The target is a protein of the Tir chaperone (CesT) family from Verrucomicrobiaceae, or possibly one domain of it. Its binding site spans a helical stretch, neighbouring strands and a loop bearing acidic residues.

Target sequence: MNFISPPSTSLREALAVFCDEVGLSVPEPKPNGVYALWLEDHELRFSLQKNAQVILLGVIGRVDDLVARRQTSSQHLLTSCLTLHAARFSKLSGEEILSLEPETDELILWRSLAEQDLSIPTFLQAAEALVNELEFWKNWLTQS

The starting design is a helical minibinder of 63 residues: MSEEAKKVKESLEYLKKHFLAMIENGDMFKKMPEKAKRLKEAAKEAIKELEEKLEELEEEEEE

Modelled complex:
């Protein structure tokens, strides 16, 4: 089998392979086209944007919960997280972006893949990297 | 230039050129300007901290 130039695929097809590998069923998309699922304690969201970008997104946590747990302010929390994320950018984190989900006030990680470059291997690698980075952030934010 | 200073410069480039531009141009933040403001303010503070660190590192190299 040759993985150098795999054929392109759809988001639904790539997600089906990912879900099968982790023992989940593919969820029905929400009316807005977003696929949402839980892998253990990680909330993941997948969507195809109008600009032909596939978005993979993971939730680190609600800002209010993180602020309370760390006994800090939301501004200090965000500043600290952005400083650490920027310092890690030169390694592997340049593809995942730390951000704030405006409607839910969640600290999130997200990345994009051009739909034309979407393949089973590239999607699985991106999803696994996202989960690994979520684990890093959740561990870092819960340590004292 | 030290390796640490190079990493700080890379972090500054990411925040200034990539992250802030995403906030300024992102459709998801247009409906929630207060959230965009909070995130932008945090990024600017992170930039300030890193610029101060870079200045310290460059002073060490100059004697």
């Amino acid at each position: 089998m040759n993985f150098i130039s795999p054929p392109s695929t759809s988001l639904r097809e790539a997600l089906a392979v990912f879900c099968d590998e982790v023992g989940l069923s593919v969820p029905e998309p929400k009316p807005n086209g977003v696929y949402a699922l839980w892998l253990e304690d990680h909330e993941l969201r997948f969507s195809l944007q109008k600009n032909a970008q596939v978005i993979l997104l993971g939730v680190i946590g609600r800002v209010d919960d993180l602020v309370a747990r760390r006994q800090t302010s939301s501004q200090h929390l965000l500043t600290s997280c952005l400083t650490l994320h920027a310092a890690r950018f030169s390694k592997l984190s340049g593809e995942e972006i730390l951000s704030l989900e405006p409607e839910t006030d969640e600290l999130i990680l997200w990345r994009s893949l051009a739909e034309q470059d979407l393949s089973i291997p590239t999607f699985l690698q991106a999803a696994e990297a996202l989960v690994n980075e979520l684990e890093f952030w959740k561990n870092w934010l819960t340590q004292s | 230039m030290s390796e640490e200073a190079k990493k700080v410069k890379e972090s500054l480039e990411y925040l200034k050129k990539h992250f802030l531009a995403m906030i300024e141009n992102g459709d998801m933040f247009k409906k929630m300007p207060e959230k965009a403001k909070r995130l932008k303010e945090a990024a600017k503070e992170a930039i300030k901290e890193l610029e101060e660190k870079l200045e310290e590192l460059e002073e060490e190299e100059e004697e």

All structures and binding outcomes here are computed rather than measured. Each design makes replacements in the template, the best binder so far, and is compared with it.

## Design 1

Problem: Lys7, in the binder's first helix, has no steady target contact. What is the predicted binding outcome of K7Y?

Solution: A large improvement, and K7Y enters the template. Tyr7 rests against target Lys91, while binder Lys35 gains hydrogen bonds to the target backbone at Glu101 and Thr104. The ring probably offers a broader packing surface than lysine, without repelling Lys91.

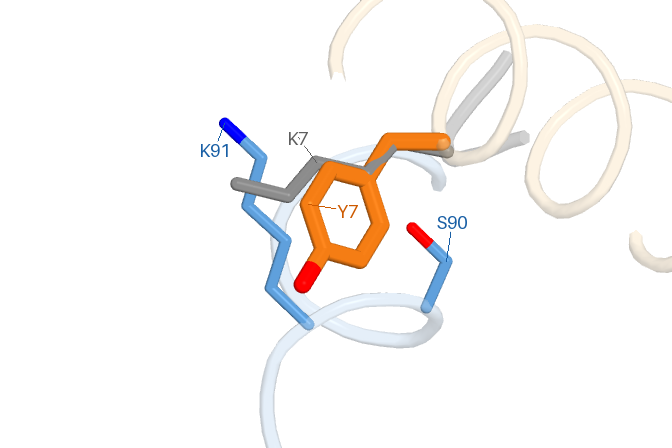
K7Y near target Ser90 and Lys91, with the old side chain gray, the new one orange and target residues blue. Here and below, any dashes link polar atoms that lie close in one sampled model; the text counts only contacts that most of the models share.

## Design 2

Problem: Glu49, in the binder's third helix, grazes target Thr79 and Thr83. Is E49P predicted to favour binding?

Solution: No, it is unfavourable, and the template stands. Pro49 makes no steady contact, and binder Tyr7 leaves target Lys91. Proline lacks a backbone amide hydrogen and likely disturbs the helix.

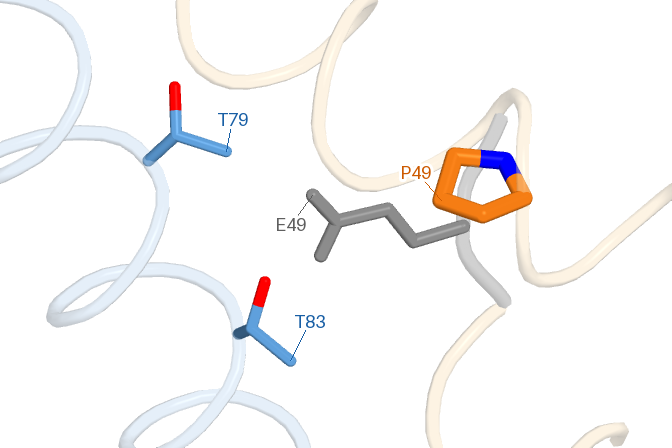
E49P near target Thr79 and Thr83.

## Design 3

Problem: Met32, in a binder loop, lies against target Pro102. Is M32H predicted to be better, worse or tied?

Solution: Far better, so M32H is kept. His32 touches target Pro102 and Glu103 and hydrogen-bonds to the latter. The first helix gains hydrogen bonds to target His85 and Ser90, though binder Lys35 loses two. A compact polar ring seems to suit this acidic loop.

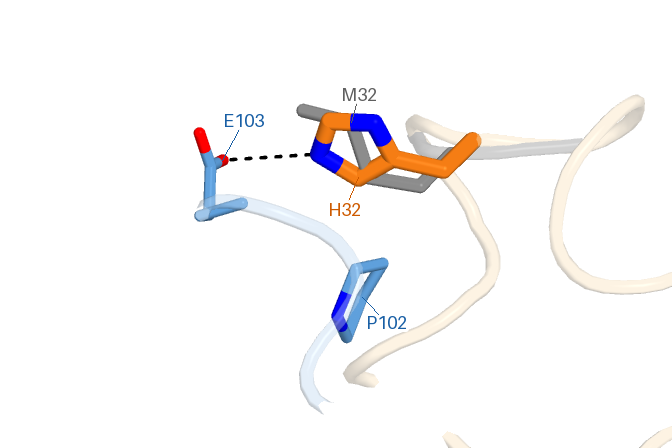
M32H beside target Pro102 and Glu103.

## Design 4

Problem: Binder Glu10 hydrogen-bonds through its backbone to target Ser90, His32 touches target Pro102 and Glu103, and third-helix Ala42 meets target Leu78. Is a gain, loss or no change expected from E10Q+H32L+A42Y?

Solution: A large loss, and the template stays. The binder cannot be placed reliably, so new contacts are unknown. Tyrosine may crowd the target helix, and leucine lacks histidine's polarity, but neither effect is isolated.

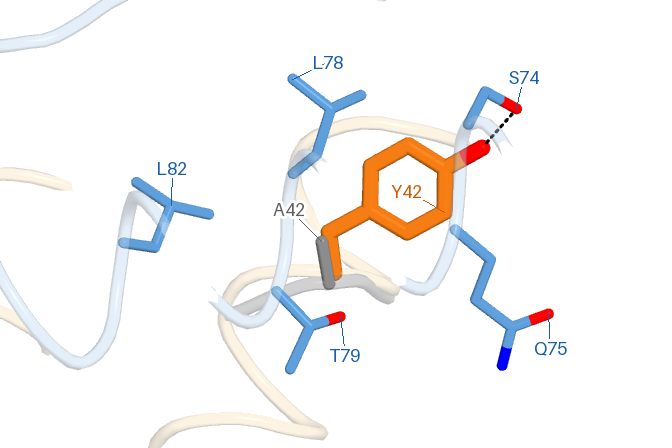
A42Y among target Gln75, Leu78, Thr79 and Leu82.

## Design 5

Problem: Met28, in the binder's second helix, contacts target Pro102. Imagine the template with only M28F added. How does its predicted affinity compare?

Solution: Predicted affinity is much lower, so Met28 stays. Phe28 reaches target Glu101 and Pro102, but binder Phe29 loses Pro102 and two hydrogen bonds to target Ser90 disappear. The rigid ring may displace its neighbour where flexible methionine accommodates it.

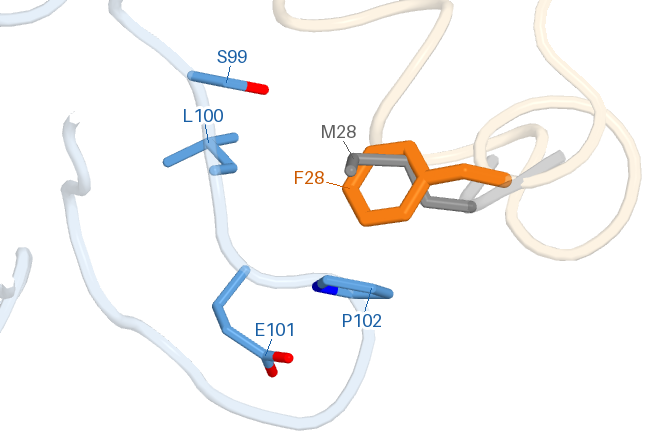
M28F beside target Ser99, Leu100, Glu101 and Pro102.

## Design 6

Problem: Binder Glu10 has a backbone hydrogen bond to target Ser90. In the third helix, Glu41 brushes target Gln75 and Glu45 rests on target Thr79. After E10K+E41K+E45Q, is modelled binding more or less avid?

Solution: More avid, the prediction suggests, and all three join the template. Lys10 and Gln45 preserve the old contacts, while Lys41 settles against target Gln75. Removing three negative charges may help near an acidic site, although individual contributions are unresolved.

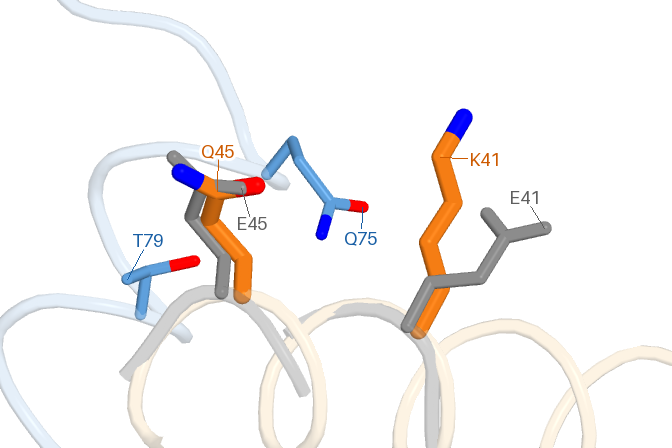
E41K and E45Q near target Gln75 and Thr79.

## Design 7

Problem: Binder Gln45 lies against target Thr79. What is the computed binding outcome of Q45H?

Solution: No meaningful shift, so Gln45 remains. His45 still touches Thr79, suggesting that either polar side chain serves. A new hydrogen bond from binder Ser11 to target Ser90 brings no evident net benefit.

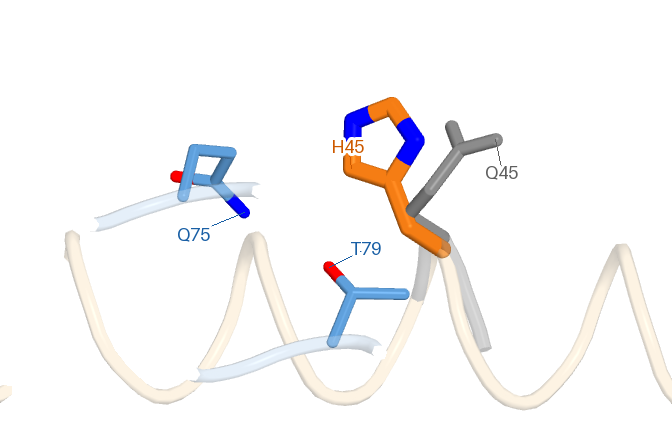
Q45H near target Gln75 and Thr79.

## Design 8

Problem: Binder Ser11 nestles against target Ala86, hydrogen-bonding to its backbone and to Ser90. Binder Glu49 skims target Thr79, and Leu50 contacts target Thr83. Is S11R+E49D+L50K predicted to be favourable?

Solution: No, it is strongly unfavourable and is dropped. No dependable binding arrangement emerges. Arginine may not fit serine's space, and lysine puts charge at a leucine contact, but the causes cannot be separated.

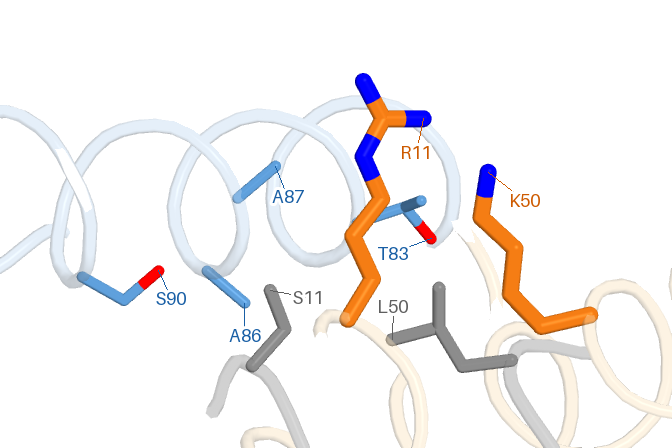
S11R and L50K with target Thr83, Ala86, Ala87 and Ser90.

## Design 9

Problem: In the binder's first helix, Tyr14 touches target His85, Ala86 and Phe89 and hydrogen-bonds to His85, while Phe19 meets target Leu82. Binder Leu50 contacts target Thr83. Is Y14W+F19W+L50R better, worse or tied in prediction?

Solution: Far worse, leaving the template unchanged. Trp14 retains the packing without the hydrogen bond, Trp19 adds target Leu98 and Ser99, and Arg50 only grazes Thr83. Binder Tyr7 loses target Lys91, so the larger rings may nudge the first helix, though Arg50 could also be responsible.

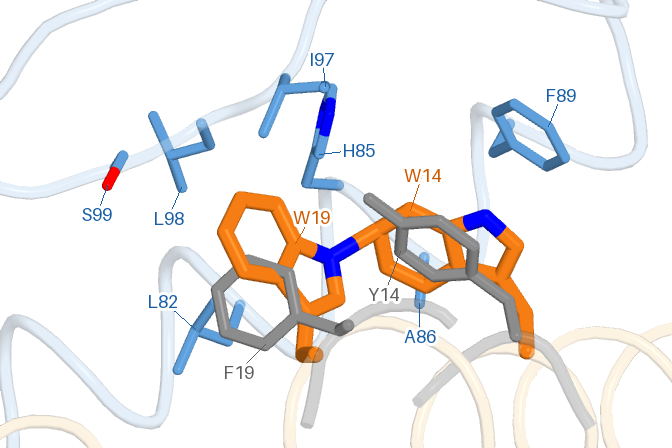
Y14W and F19W with target Leu82, His85, Phe89 and Leu98.

## Design 10

Problem: Binder His18 and Asp27, in the first and second helices, lack steady contacts, and Glu49 brushes target Thr79. Is a gain, loss or no change predicted from H18Q+D27E+E49I?

Solution: A gain, and all three are carried forward. Gln18 lightly touches target Phe89 and Ile97, Ile49 skims target Thr79 and Thr83, and Glu27 remains without a partner. Target Ser90 now hydrogen-bonds with binder Tyr7 and Ser11 and releases Lys10. These modest changes do not clearly explain the gain.

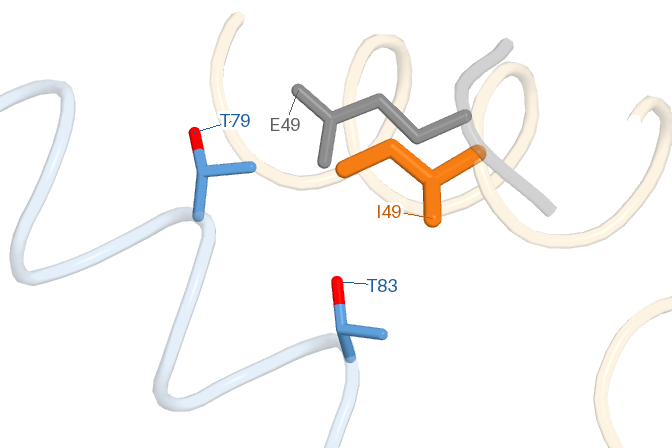
E49I near target Thr79 and Thr83.

## Design 11

Problem: Binder His32 sits against target Pro102 and Glu103. If only H32K changes, how does computed affinity compare?

Solution: Computed affinity is much lower, so His32 stays. Lys32 touches both residues, but binder Lys35 loses its hydrogen bond to the Pro102 backbone. Histidine's shape probably matters more than a positive charge beside Glu103.

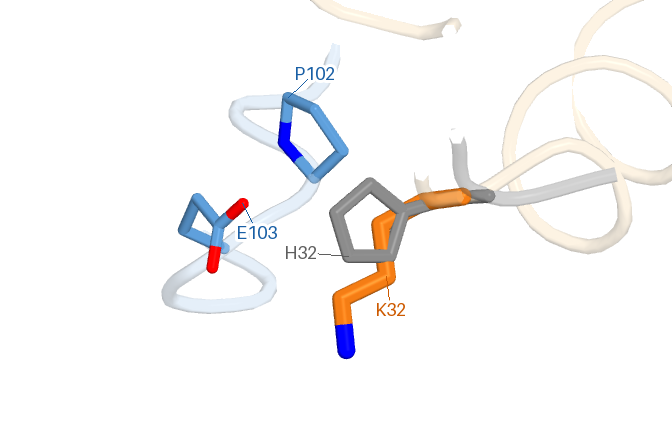
H32K beside target Pro102 and Glu103.

## Design 12

Problem: Binder Phe19 contacts target Leu82 and Ile97. In the third helix, Lys35 meets target Leu100 and Pro102, Arg38 meets target Leu78, and both form salt bridges with target Asp105. After F19L+K35I+R38Y, is predicted binding more or less avid?

Solution: Far less avid in the model, so the template stands. No trustworthy complex is obtained. Removing both positive partners of Asp105 is a plausible cause, though the smaller Leu19 may contribute.

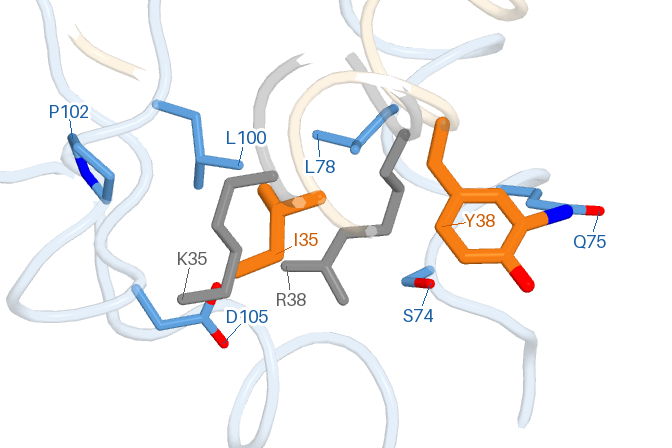
K35I and R38Y with target Leu78, Leu100, Pro102 and Asp105.

## Design 13

Problem: Binder Tyr14 hydrogen-bonds to target His85, His32 touches target Pro102 and Glu103, and Gln45 now hydrogen-bonds to target Gln75 and Thr79. What is the predicted outcome of Y14W+H32S+Q45H?

Solution: A large reduction, and none is kept. The binder's placement is too uncertain to assign contacts. Q45H alone is neutral on an earlier template, so suspicion falls on losing the Tyr14 hydroxyl or the His32 ring.

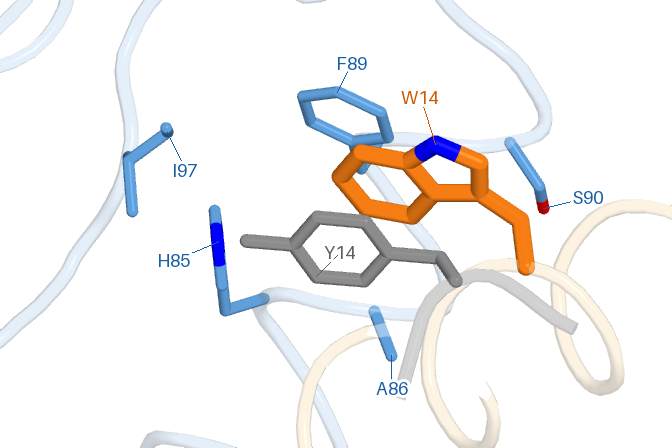
Y14W, overlaid on the template's pose, near target His85, Ala86 and Phe89.

## Design 14

Problem: Binder Phe29, in the second helix, rests on target Pro102, Arg38 engages target Leu78 and Asp105, and Leu50 meets target Thr83. Is F29L+R38Q+L50G expected to favour binding?

Solution: No, it is strongly unfavourable and is set aside. Leu29 and Gly50 have no steady contacts. Gln38 keeps Leu78 and hydrogen-bonds to target Ser74, but cannot form the salt bridge. Lost packing and charge pairing probably add up.

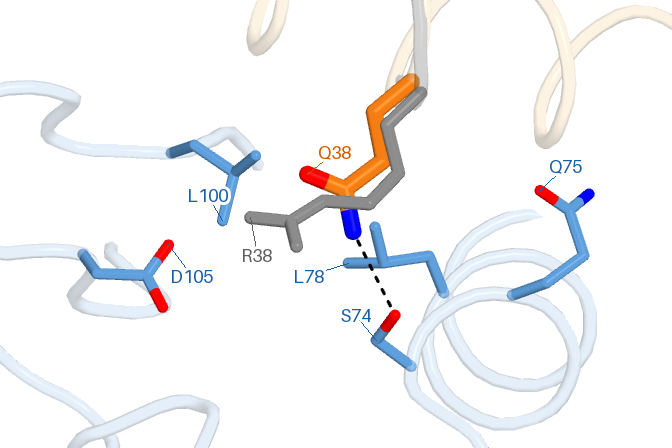
R38Q near target Ser74, Leu78 and Asp105.

## Design 15

Problem: Met22, in the binder's first helix, reaches Trp110 on a target strand. Is M22I predicted to be better, worse or tied?

Solution: Far worse, so Met22 remains. Ile22 only brushes target Ile97 and Trp110, and binder Arg38 loses target Leu78. Isoleucine is also hydrophobic, but its shorter, branched side chain apparently lacks the necessary reach.

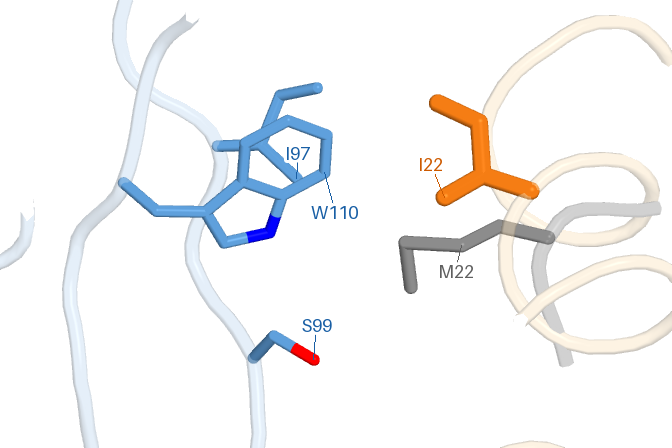
M22I near target Ile97, Ser99 and Trp110.

## Design 16

Problem: Binder Ala42 sits against target Leu78. Is a gain, loss or no change computed for A42G?

Solution: A large loss, and Ala42 stays. Gly42 merely grazes target Thr79, the binder shifts, and its Lys35 loses the salt bridge to target Asp105. Alanine's methyl group likely both fills a small space and steadies the helix.

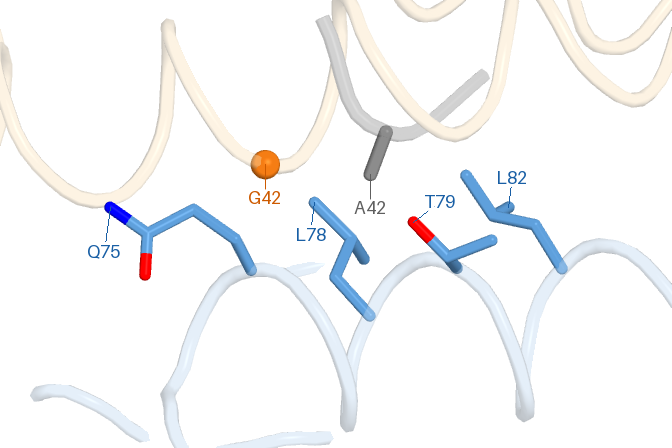
A42G among target Gln75, Leu78, Thr79 and Leu82.

## Design 17

Problem: Binder Glu4 has no steady contact, Met28 touches target Pro102 and Glu103, and third-helix Ala46 meets target Leu82 and Thr83. With E4D+M28Y+A46P, how does modelled affinity compare?

Solution: Modelled affinity is much lower, and the template holds. Asp4 still lacks a partner, Tyr28 keeps only Pro102, and Pro46 only Thr83. Hydrogen bonds to target His85 and Ser90 vanish. Proline may distort the helix, while Tyr28 may share the difficulty of Phe28.

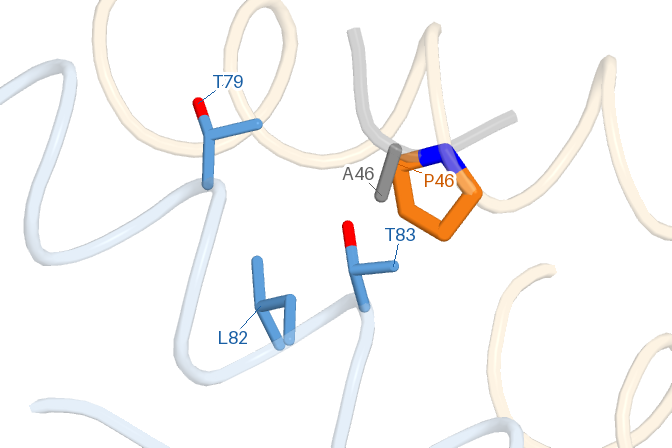
A46P near target Thr79, Leu82 and Thr83.

## Design 18

Problem: Binder Met22 contacts target Trp110, Met28 contacts target Pro102 and Glu103, and Arg38 engages target Leu78 and Asp105. After M22I+M28R+R38A, is predicted binding more or less avid?

Solution: Less avid, by prediction, so none is adopted. Ile22 and Arg28 make only glancing contacts, and Ala38 meets target Gln75 with no salt bridge. The binder shifts, and its Tyr7 loses target Ser90 and Lys91. Weakened anchors probably account for the decline, but the contacts leave unclear why it is milder than with M22I alone.

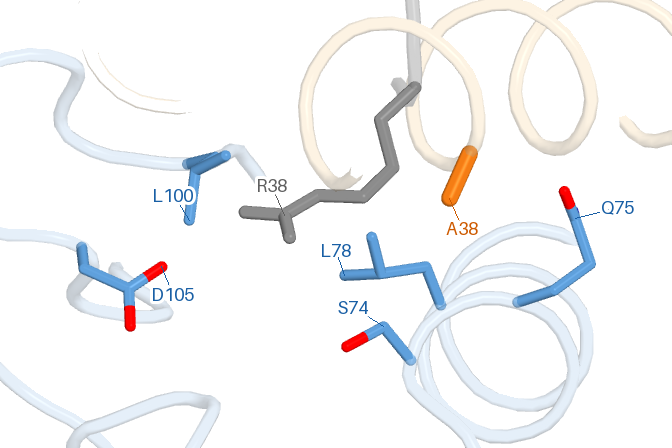
R38A near target Gln75, Leu78 and Asp105.

## What the target wants

The best design carries K7Y+E10K+H18Q+D27E+M32H+E41K+E45Q+E49I and is predicted to bind far better than the start, with a confidently modelled interface.

Final sequence: MSEEAKYVKKSLEYLKKQFLAMIENGEMFKKHPEKAKRLKKAAKQAIKILEEKLEELEEEEEE

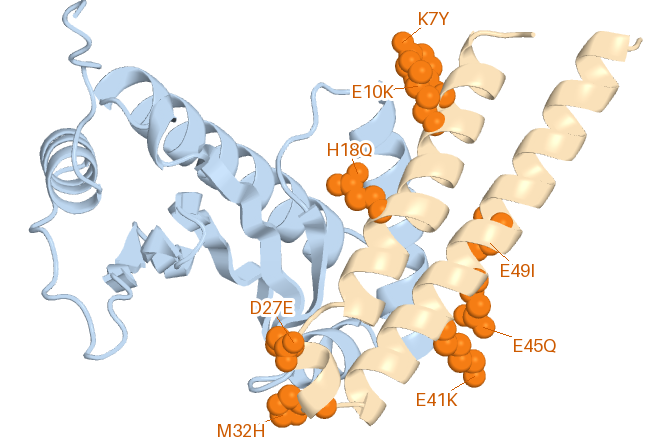
The final complex, with the target pale blue, the binder pale orange and side chains that differ from the start as orange spheres.

The predictions most clearly favour two binder rings: tyrosine at position 7 against target Ser90 and Lys91, and histidine at 32 against target Pro102 and Glu103. Single replacements also support flexible methionines at 22 and 28, reaching target Trp110 and Pro102, and alanine at 42 against target Leu78. Position 45 accepts glutamine or histidine.

With less certainty, because the evidence comes from combined replacements, they favour a small polar Ser11, a hydrogen-bonding Tyr14, nonpolar packing by Phe19, Phe29, Ala46 and Leu50, and positive Lys35 and Arg38 facing target Asp105. Fewer acidic residues along the binder's third helix also appear helpful.

They disfavour proline or glycine in that helix, extra bulk at close contacts, and shorter side chains where reach is needed. A new contact is best judged alongside those it costs elsewhere.